# Tuning a nanobody against a Mucilaginibacter monooxygenase

The target is an antibiotic biosynthesis monooxygenase from Mucilaginibacter.

Target sequence: MKHSIIQYTVKEGRANENEGLIRDMFAQLQVEKPTGIEYVVYKTGDSSFMHMIAFDSDDANNQFTEMPAFNAFRAALKERIETPPERTDVSQVGNYKRGE

Starting nanobody, numbered sequentially along the chain: QVQLQESGGGLVAAGGSLRLSCAASGNTFGIALMGWYRQAPGKERELVASILSTGYTKYADSVKGRFTISRDNAKNTVYLAMASLKPEDTAVYYCAAIQVLFPRSPYEPQTIYRYWGQGTQVTVSS

Predicted structure:
Amino acid sequence: MKHSIIQYTVKEGRANENEGLIRDMFAQLQVEKPTGIEYVVYKTGDSSFMHMIAFDSDDANNQFTEMPAFNAFRAALKERIETPPERTDVSQVGNYKRGE
Amino acid sequence: QVQLQESGGGLVAAGGSLRLSCAASGNTFGIALMGWYRQAPGKERELVASILSTGYTKYADSVKGRFTISRDNAKNTVYLAMASLKPEDTAVYYCAAIQVLFPRSPYEPQTIYRYWGQGTQVTVSS
Repeated sequence: MKHSIIQYTVKEGRANENEGLIRDMFAQLQVEKPTGIEYVVYKTGDSSFMHMIAFDSDDANNQFTEMPAFNAFRAALKERIETPPERTDVSQVGNYKRGE
Repeated sequence: QVQLQESGGGLVAAGGSLRLSCAASGNTFGIALMGWYRQAPGKERELVASILSTGYTKYADSVKGRFTISRDNAKNTVYLAMASLKPEDTAVYYCAAIQVLFPRSPYEPQTIYRYWGQGTQVTVSS
């Protein structure tokens, strides 16, 4: 799988709005259930976020980036953030989930 | 816990119109997706229309141009305006909602719940 980390901080007072847009993404994923996507979002501070996204194919990447919920999240992102998002392409060295 | 209450179903002549409503109550924070499904006798439940909290909509091909979904986020209510009804639209219509709750403290799990209403009958006579 192809893994990326995206990190950013939103402007003061914009964290709840940012979480609402993220909530729509998880709701849409729950209904459409696309395969080949791993997606986790962390808060690293009161207004700071880290997205971890992985795709097993170009088709999986396209399915995610074509989601209306993702386009809504992206559409006003520049206005919500303090600084441009930092994207880092990474390689997974190991993974463990108890009970899988 | 979210309860979904549908209203507005009934009997209508072909070519007629109906408006369904569904109000969500209880712990409604985090309701992100609302929608309508239908199930005709002997058929599987199918998506009719859905709407995100941002107002983005999706429709089944069979209802495009005839049905309109809308929502009032302040009232936690979703509506389905049905026009140009056909006998093929006869079904039980179910309200559905997806609630996404992010963890608020350590060791709390993320939870995503799907809720269904009890259904409302729509019957279109020829």

All structures and binding effects described here are computed, and none has been measured.

## Q110M

Gln110, in the binder's CDR3, only grazes the target's Phe26. When Q110M is introduced, the predicted complex is tighter, and this variant becomes the working design. Met110 rests against the Phe26 ring, probably because a flexible, nonpolar side chain suits an aromatic surface better than a polar amide does.

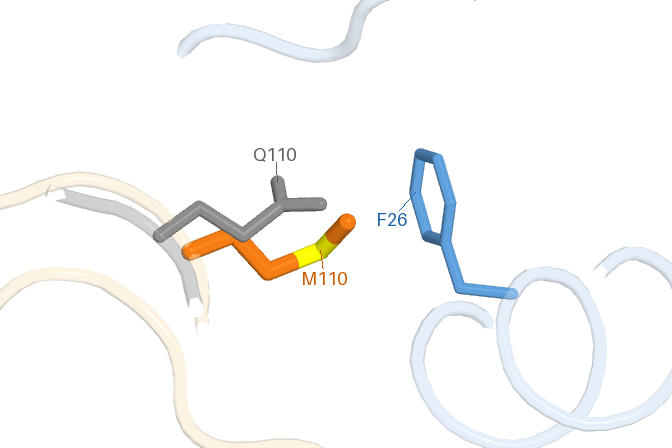
Q110M beside the target's Phe26, with the old side chain in gray, the new one in orange and target residues in blue. Dashes in these pictures mark polar contacts in a single prediction; only those that persist from model to model count as bonds in the text.

## F29W and I112L

The binder's Phe29, in CDR1, lies against the target's Arg23, while Ile112 in CDR3 meets the target's Gln30. The double variant shows much poorer predicted binding and is set aside. Leu112 still reaches Gln30, but Trp29 hardly meets Arg23. The larger ring may fit badly, though either mutation could be responsible.

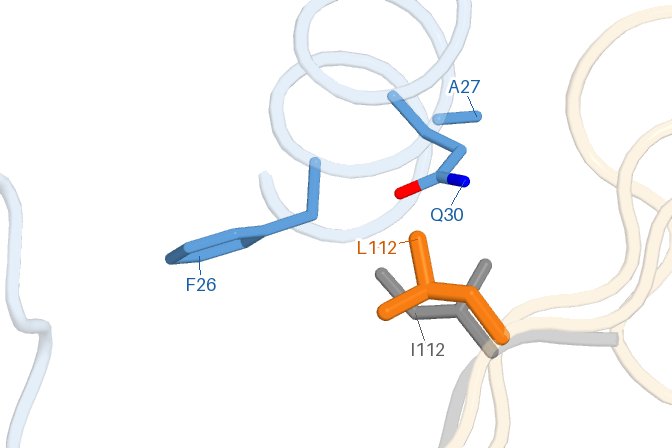
I112L with the target's Phe26, Ala27 and Gln30.

## K58N and M110Y

Lys58 in CDR2 forms a salt bridge with the target's Glu32, and Met110 covers Phe26. Introducing K58N and M110Y decreases the predicted affinity, so neither is kept. Tyr110 stays against Phe26, but the shorter, neutral Asn58 loses the bridge, and the binder's Thr54 leaves the target's Ala72. The missing charge pair is a plausible cause, although tyrosine may contribute.

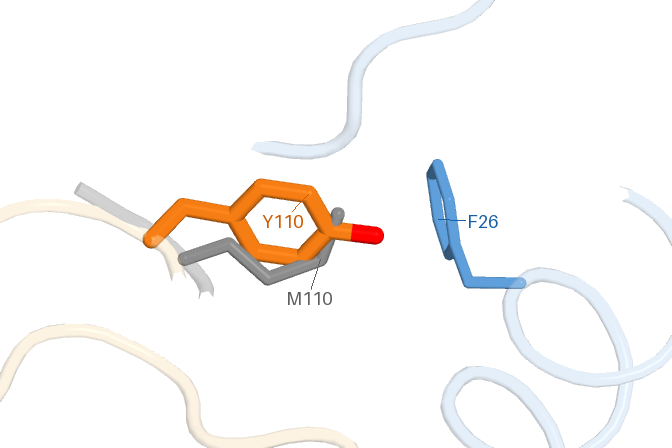
M110Y next to the target's Phe26.

## L52D and I98V

Leu52 in CDR2 touches the target's Asp24, Pro68 and Ala69, and Ile98 in CDR3 sits against its Ala27 and Val31. Relative to the working design, this pair greatly weakens the modelled association and is dropped. The nanobody cannot be placed reliably, so there are no new contacts to read. Aspartate would bring a negative charge near Asp24, and valine would shorten a hydrophobic contact.

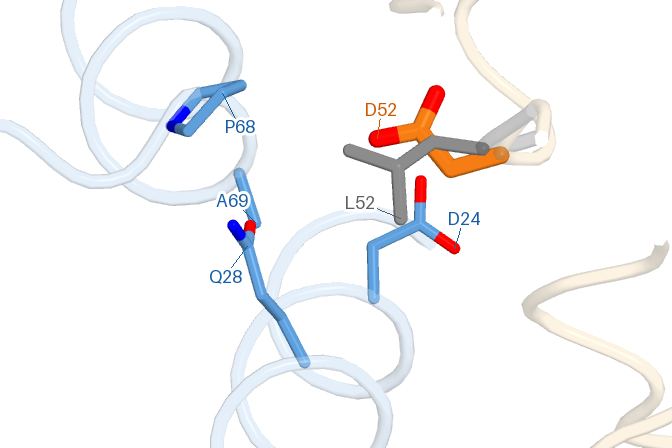
L52D, overlaid on the earlier design's pose, with the target's Asp24, Gln28, Pro68 and Ala69.

## M110L

This variant changes only Met110, the binder residue resting on Phe26. With leucine there, the complex is predicted to be weaker, and methionine stays. Leu110 makes no lasting contact with the target. Being hydrophobic is apparently not enough: the branched side chain probably lacks methionine's reach and flexibility.

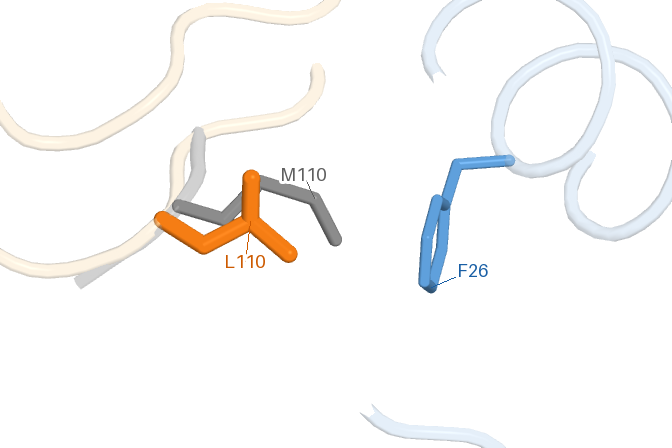
M110L near the target's Phe26.

## F29A and I112F

The binder's Phe29 leans on Arg23, and its Ile112 on Gln30. The variant carrying F29A and I112F shows reduced predicted binding and is not taken forward. Phe112 touches Phe26 as well as Gln30, while Ala29 loses touch with the target. Removing the ring from Arg23 may cost more than the added contact returns.

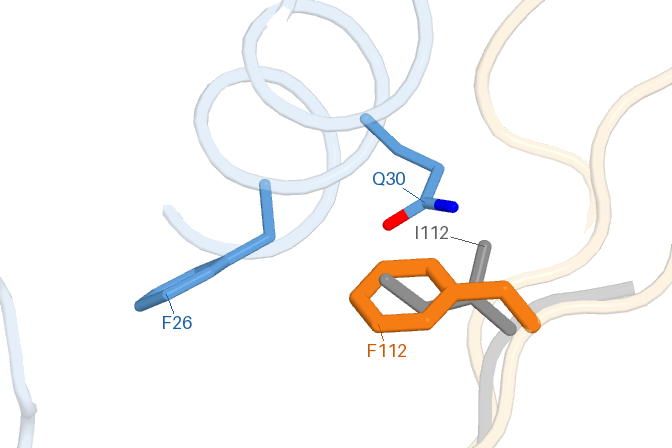
I112F with the target's Phe26 and Gln30.

## M110E

Here glutamate replaces the binder's Met110, next to Phe26. Introducing it sharply lowers the computed affinity, and the working design stands. Glu110 holds no target contact, likely because a carboxylate prefers water to an aromatic face.

The effects spread. The binder's Ala32, Leu52 and Thr54 lose Asp24, Pro68 and Ala72, respectively. Its Ile98 gains Gln30, but its Arg114 comes close to the target's similarly charged Lys33.

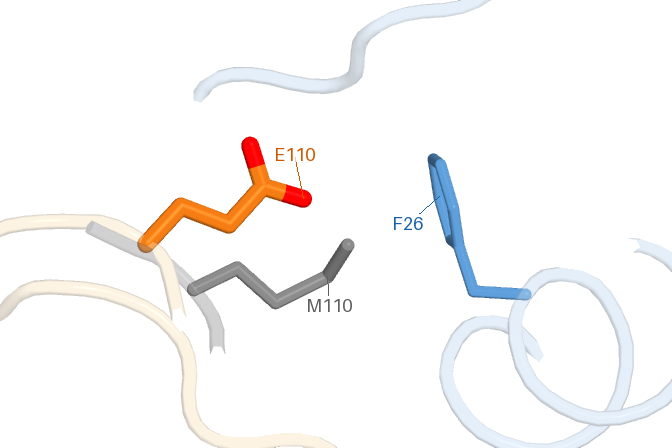
M110E near the target's Phe26.

## L33G and I112V

Leu33 in CDR1 contacts the target's Val31, and Ile112 contacts Gln30. Compared with the working design, L33G with I112V gives a far weaker predicted association, and both are discarded. Val112 keeps Gln30, but Gly33 has no side chain to offer Val31. The binder's Leu52 also comes away from Asp24, Pro68 and Ala69, while Thr54 picks up Asp24. Leu33 may therefore help support neighboring CDR2.

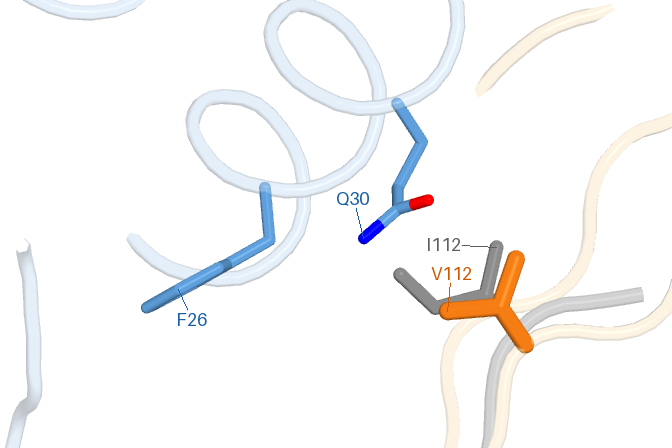
I112V with the target's Phe26 and Gln30.

## L33Y and I112F

The same binder positions, facing Val31 and Gln30, now receive aromatic rings. When L33Y and I112F are introduced, the modelled complex is weaker, so the working design is unchanged. Tyr33 retains Val31, and Phe112 again spans Phe26 and Gln30. These contacts do not explain the decline.

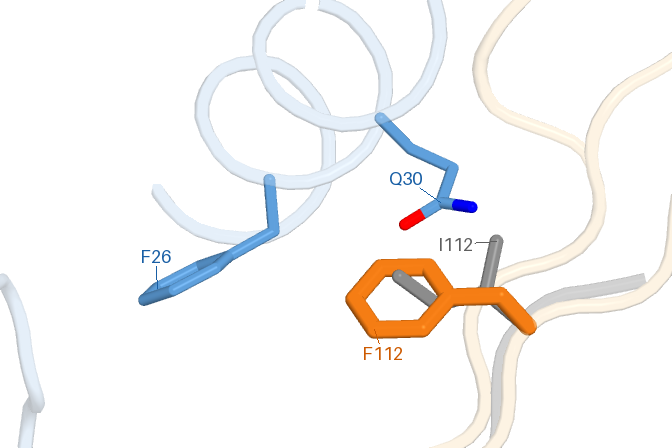
I112F, from the variant with L33Y, beside the target's Phe26 and Gln30.

## Y56D and F102L

Tyr56 in CDR2 covers the target's Pro68 and Ala72, while Phe102 in CDR3 lies across its Glu19, Ile22 and Arg23. This variant shows greatly reduced predicted binding and is left behind. Asp56 only brushes its partners, and Leu102 keeps Glu19 and Arg23 but misses Ile22. The binder's Thr54 also loses Ala72, and Arg114 nears Lys33. Thinner nonpolar contact at both sites is a likely explanation.

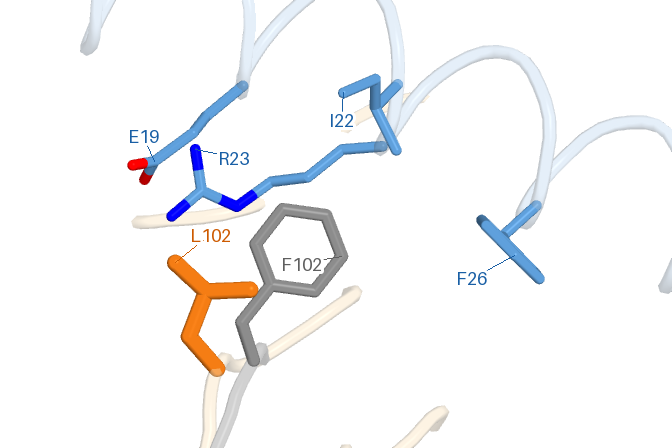
F102L with the target's Glu19, Ile22, Arg23 and Phe26.

## Y56P and R114E

Tyr56 sits on Pro68 and Ala72, and Arg114 in CDR3 just skims the target's Val31. Introducing Y56P and R114E increases the predicted affinity, and both join Q110M in the working design.

Pro56 keeps Pro68 and Ala72, so this patch seems not to require an aromatic ring. Glu114 hydrogen bonds to Gln30 and removes a positive charge from the neighborhood of Lys33. The binder's Thr54 trades Ala72 for Leu21 and now hydrogen bonds to Asp24, including through the backbone. Proline may reshape CDR2, but the gain cannot be assigned to either mutation alone.

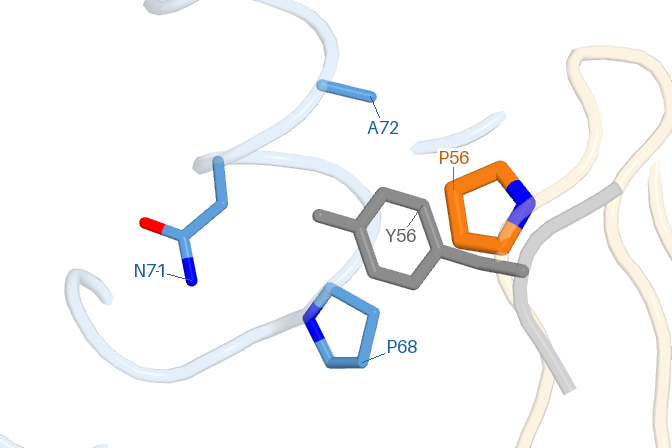
Y56P with the target's Pro68, Asn71 and Ala72.

## G30A and F102V

Gly30 in CDR1 is at the fringe of the target's Arg23, and Phe102 spans Glu19, Ile22 and Arg23. Relative to the working design, these mutations strongly weaken the predicted association and are not kept. Ala30 now meets Arg23, but Val102 reaches only that same residue. The binder's Phe29, Ala32 and Val100 lose Arg23, Asp24 and Phe26, respectively.

The variant does gain contacts: Leu33 reaches Ala27, and Glu114 settles against Gln30 and forms a salt bridge with Lys33. These apparently cannot offset the losses, which may stem from the missing ring or from a methyl group crowding CDR1.

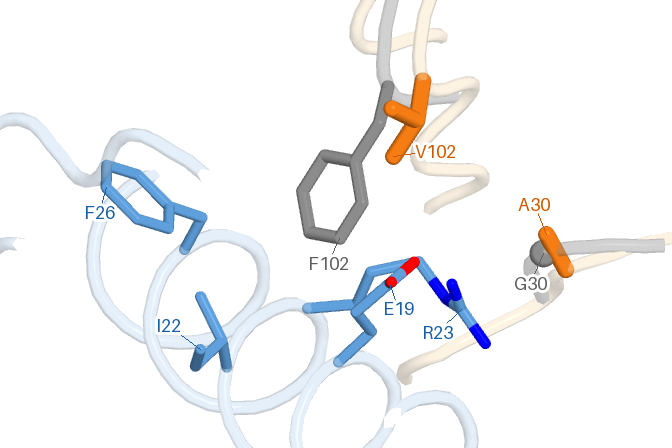
F102V and G30A with the target's Glu19, Ile22, Arg23 and Phe26.

## T54S and P109K

Thr54 in CDR2 touches Leu21 and hydrogen bonds to Asp24, while Pro109 in CDR3 has no stable target partner. When T54S and P109K are introduced, the computed complex is tighter, and both enter the working design. Ser54 gives up Leu21 but preserves the hydrogen bonds, suggesting that threonine's methyl group is dispensable. Lys109 only brushes the target's Glu100. Weak charge attraction or a freer loop might help, but the contacts offer no clear explanation.

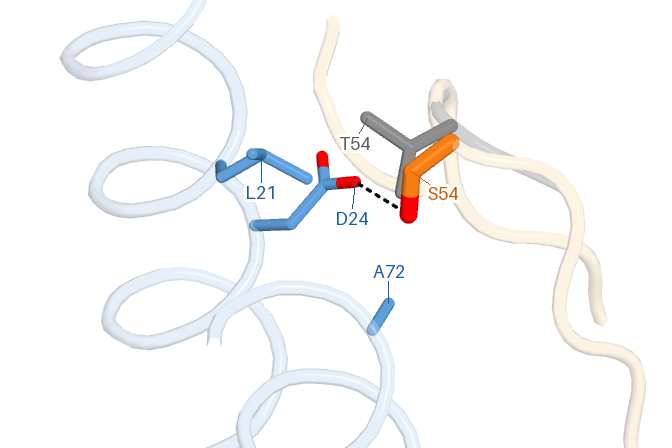
T54S with the target's Leu21, Asp24 and Ala72.

## A32R and I98N

Ala32 in CDR1 nestles against the target's Arg23 and Asp24, and Ile98 against Ala27 and Val31. The variant with A32R and I98N shows far poorer predicted binding, with no dependable binding geometry, and is dropped. Arginine could crowd the site and repel Arg23, while asparagine would put a polar group on a nonpolar patch.

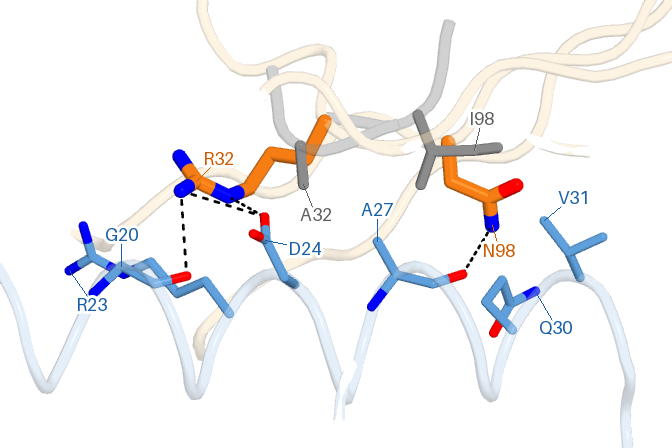
A32R and I98N with the target's Gly20, Arg23, Asp24, Ala27, Gln30 and Val31.

## A32I and F102W

The binder's Ala32 and Phe102 both touch Arg23, with Ala32 also meeting Asp24, and Phe102 meeting Glu19 and Ile22. Introducing A32I and F102W greatly decreases the predicted affinity, and neither is adopted. The nanobody's placement becomes uncertain. Both side chains grow, so crowding against the target helix is a reasonable guess.

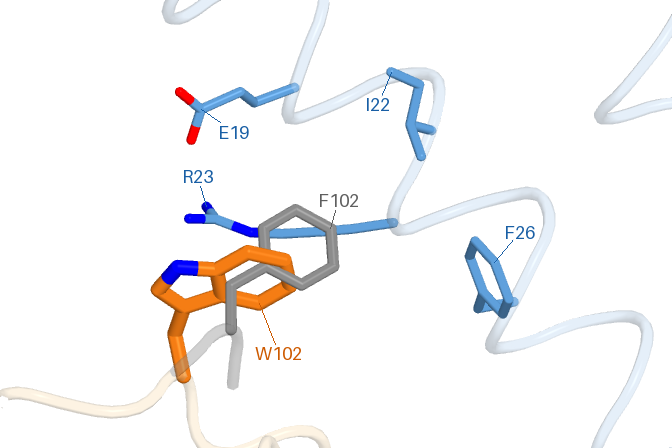
F102W with the target's Glu19, Ile22, Arg23 and Phe26.

## G30E and V100Q

Gly30 makes glancing contact with Arg23. Val100 in CDR3 forms a backbone hydrogen bond with Arg23 and fits against Arg23, Phe26 and Ala27. Against the working design, G30E with V100Q leaves the modelled association much weaker, and the pair is discarded. No trustworthy arrangement of the complex emerges. Glutamine may be too long and polar for valine's niche, or position 30 may need glycine's small size and flexibility.

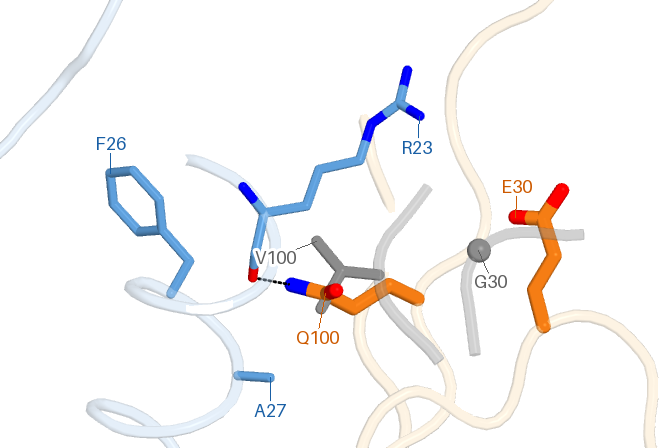
V100Q and G30E with the target's Arg23, Phe26 and Ala27.

## The final design

The best design carries T54S, Y56P, P109K, Q110M and R114E. It is predicted to bind far better than the starting nanobody, and its interface is modelled with confidence.

Final sequence: QVQLQESGGGLVAAGGSLRLSCAASGNTFGIALMGWYRQAPGKERELVASILSSGPTKYADSVKGRFTISRDNAKNTVYLAMASLKPEDTAVYYCAAIQVLFPRSPYEKMTIYEYWGQGTQVTVSS

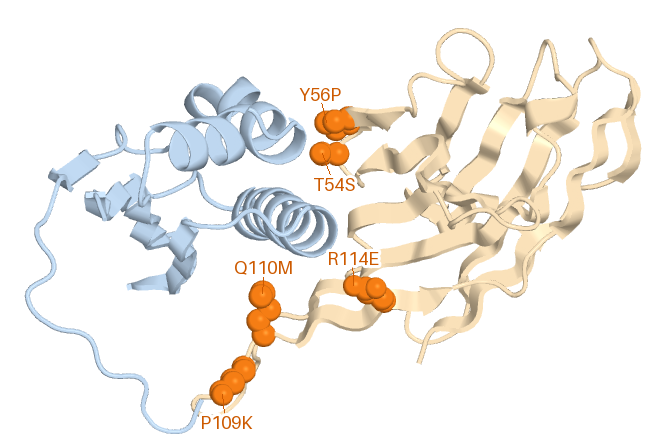
The final complex, with the target in pale blue, the binder in pale orange and side chains that differ from the start as orange spheres.

## What this target wants from a binder

The predictions favor close nonpolar contact along the target helix from Glu19 to Glu32. The clearest preference is at binder position 110, where methionine against Phe26 outperforms glutamine, leucine and glutamate.

The other positions changed only in pairs, so their lessons are less certain. The favored binder has phenylalanines at 29 and 102 beside Arg23, and small residues at 30 and 32. Its aliphatic Leu33, Ile98, Val100 and Ile112 cover the target's Phe26, Ala27, Gln30 and Val31, while Leu52 and Pro56 cover the patch formed by Pro68, Ala69 and Ala72.

The favored polar contacts are hydrogen bonds from the binder's Ser53 and Ser54 to Asp24, a backbone hydrogen bond from Val100 to Arg23, and a salt bridge from Lys58 to Glu32. Glu114 and Lys109 each arrive in a variant with better predicted binding, though neither holds a firm contact in the final model.

The predictions argue against acidic residues at binder positions 52, 56 and 110, polar ones at 98 and 100, added bulk at 30 and 32, and either shrinking or enlarging the side chains at 29, 33 and 102.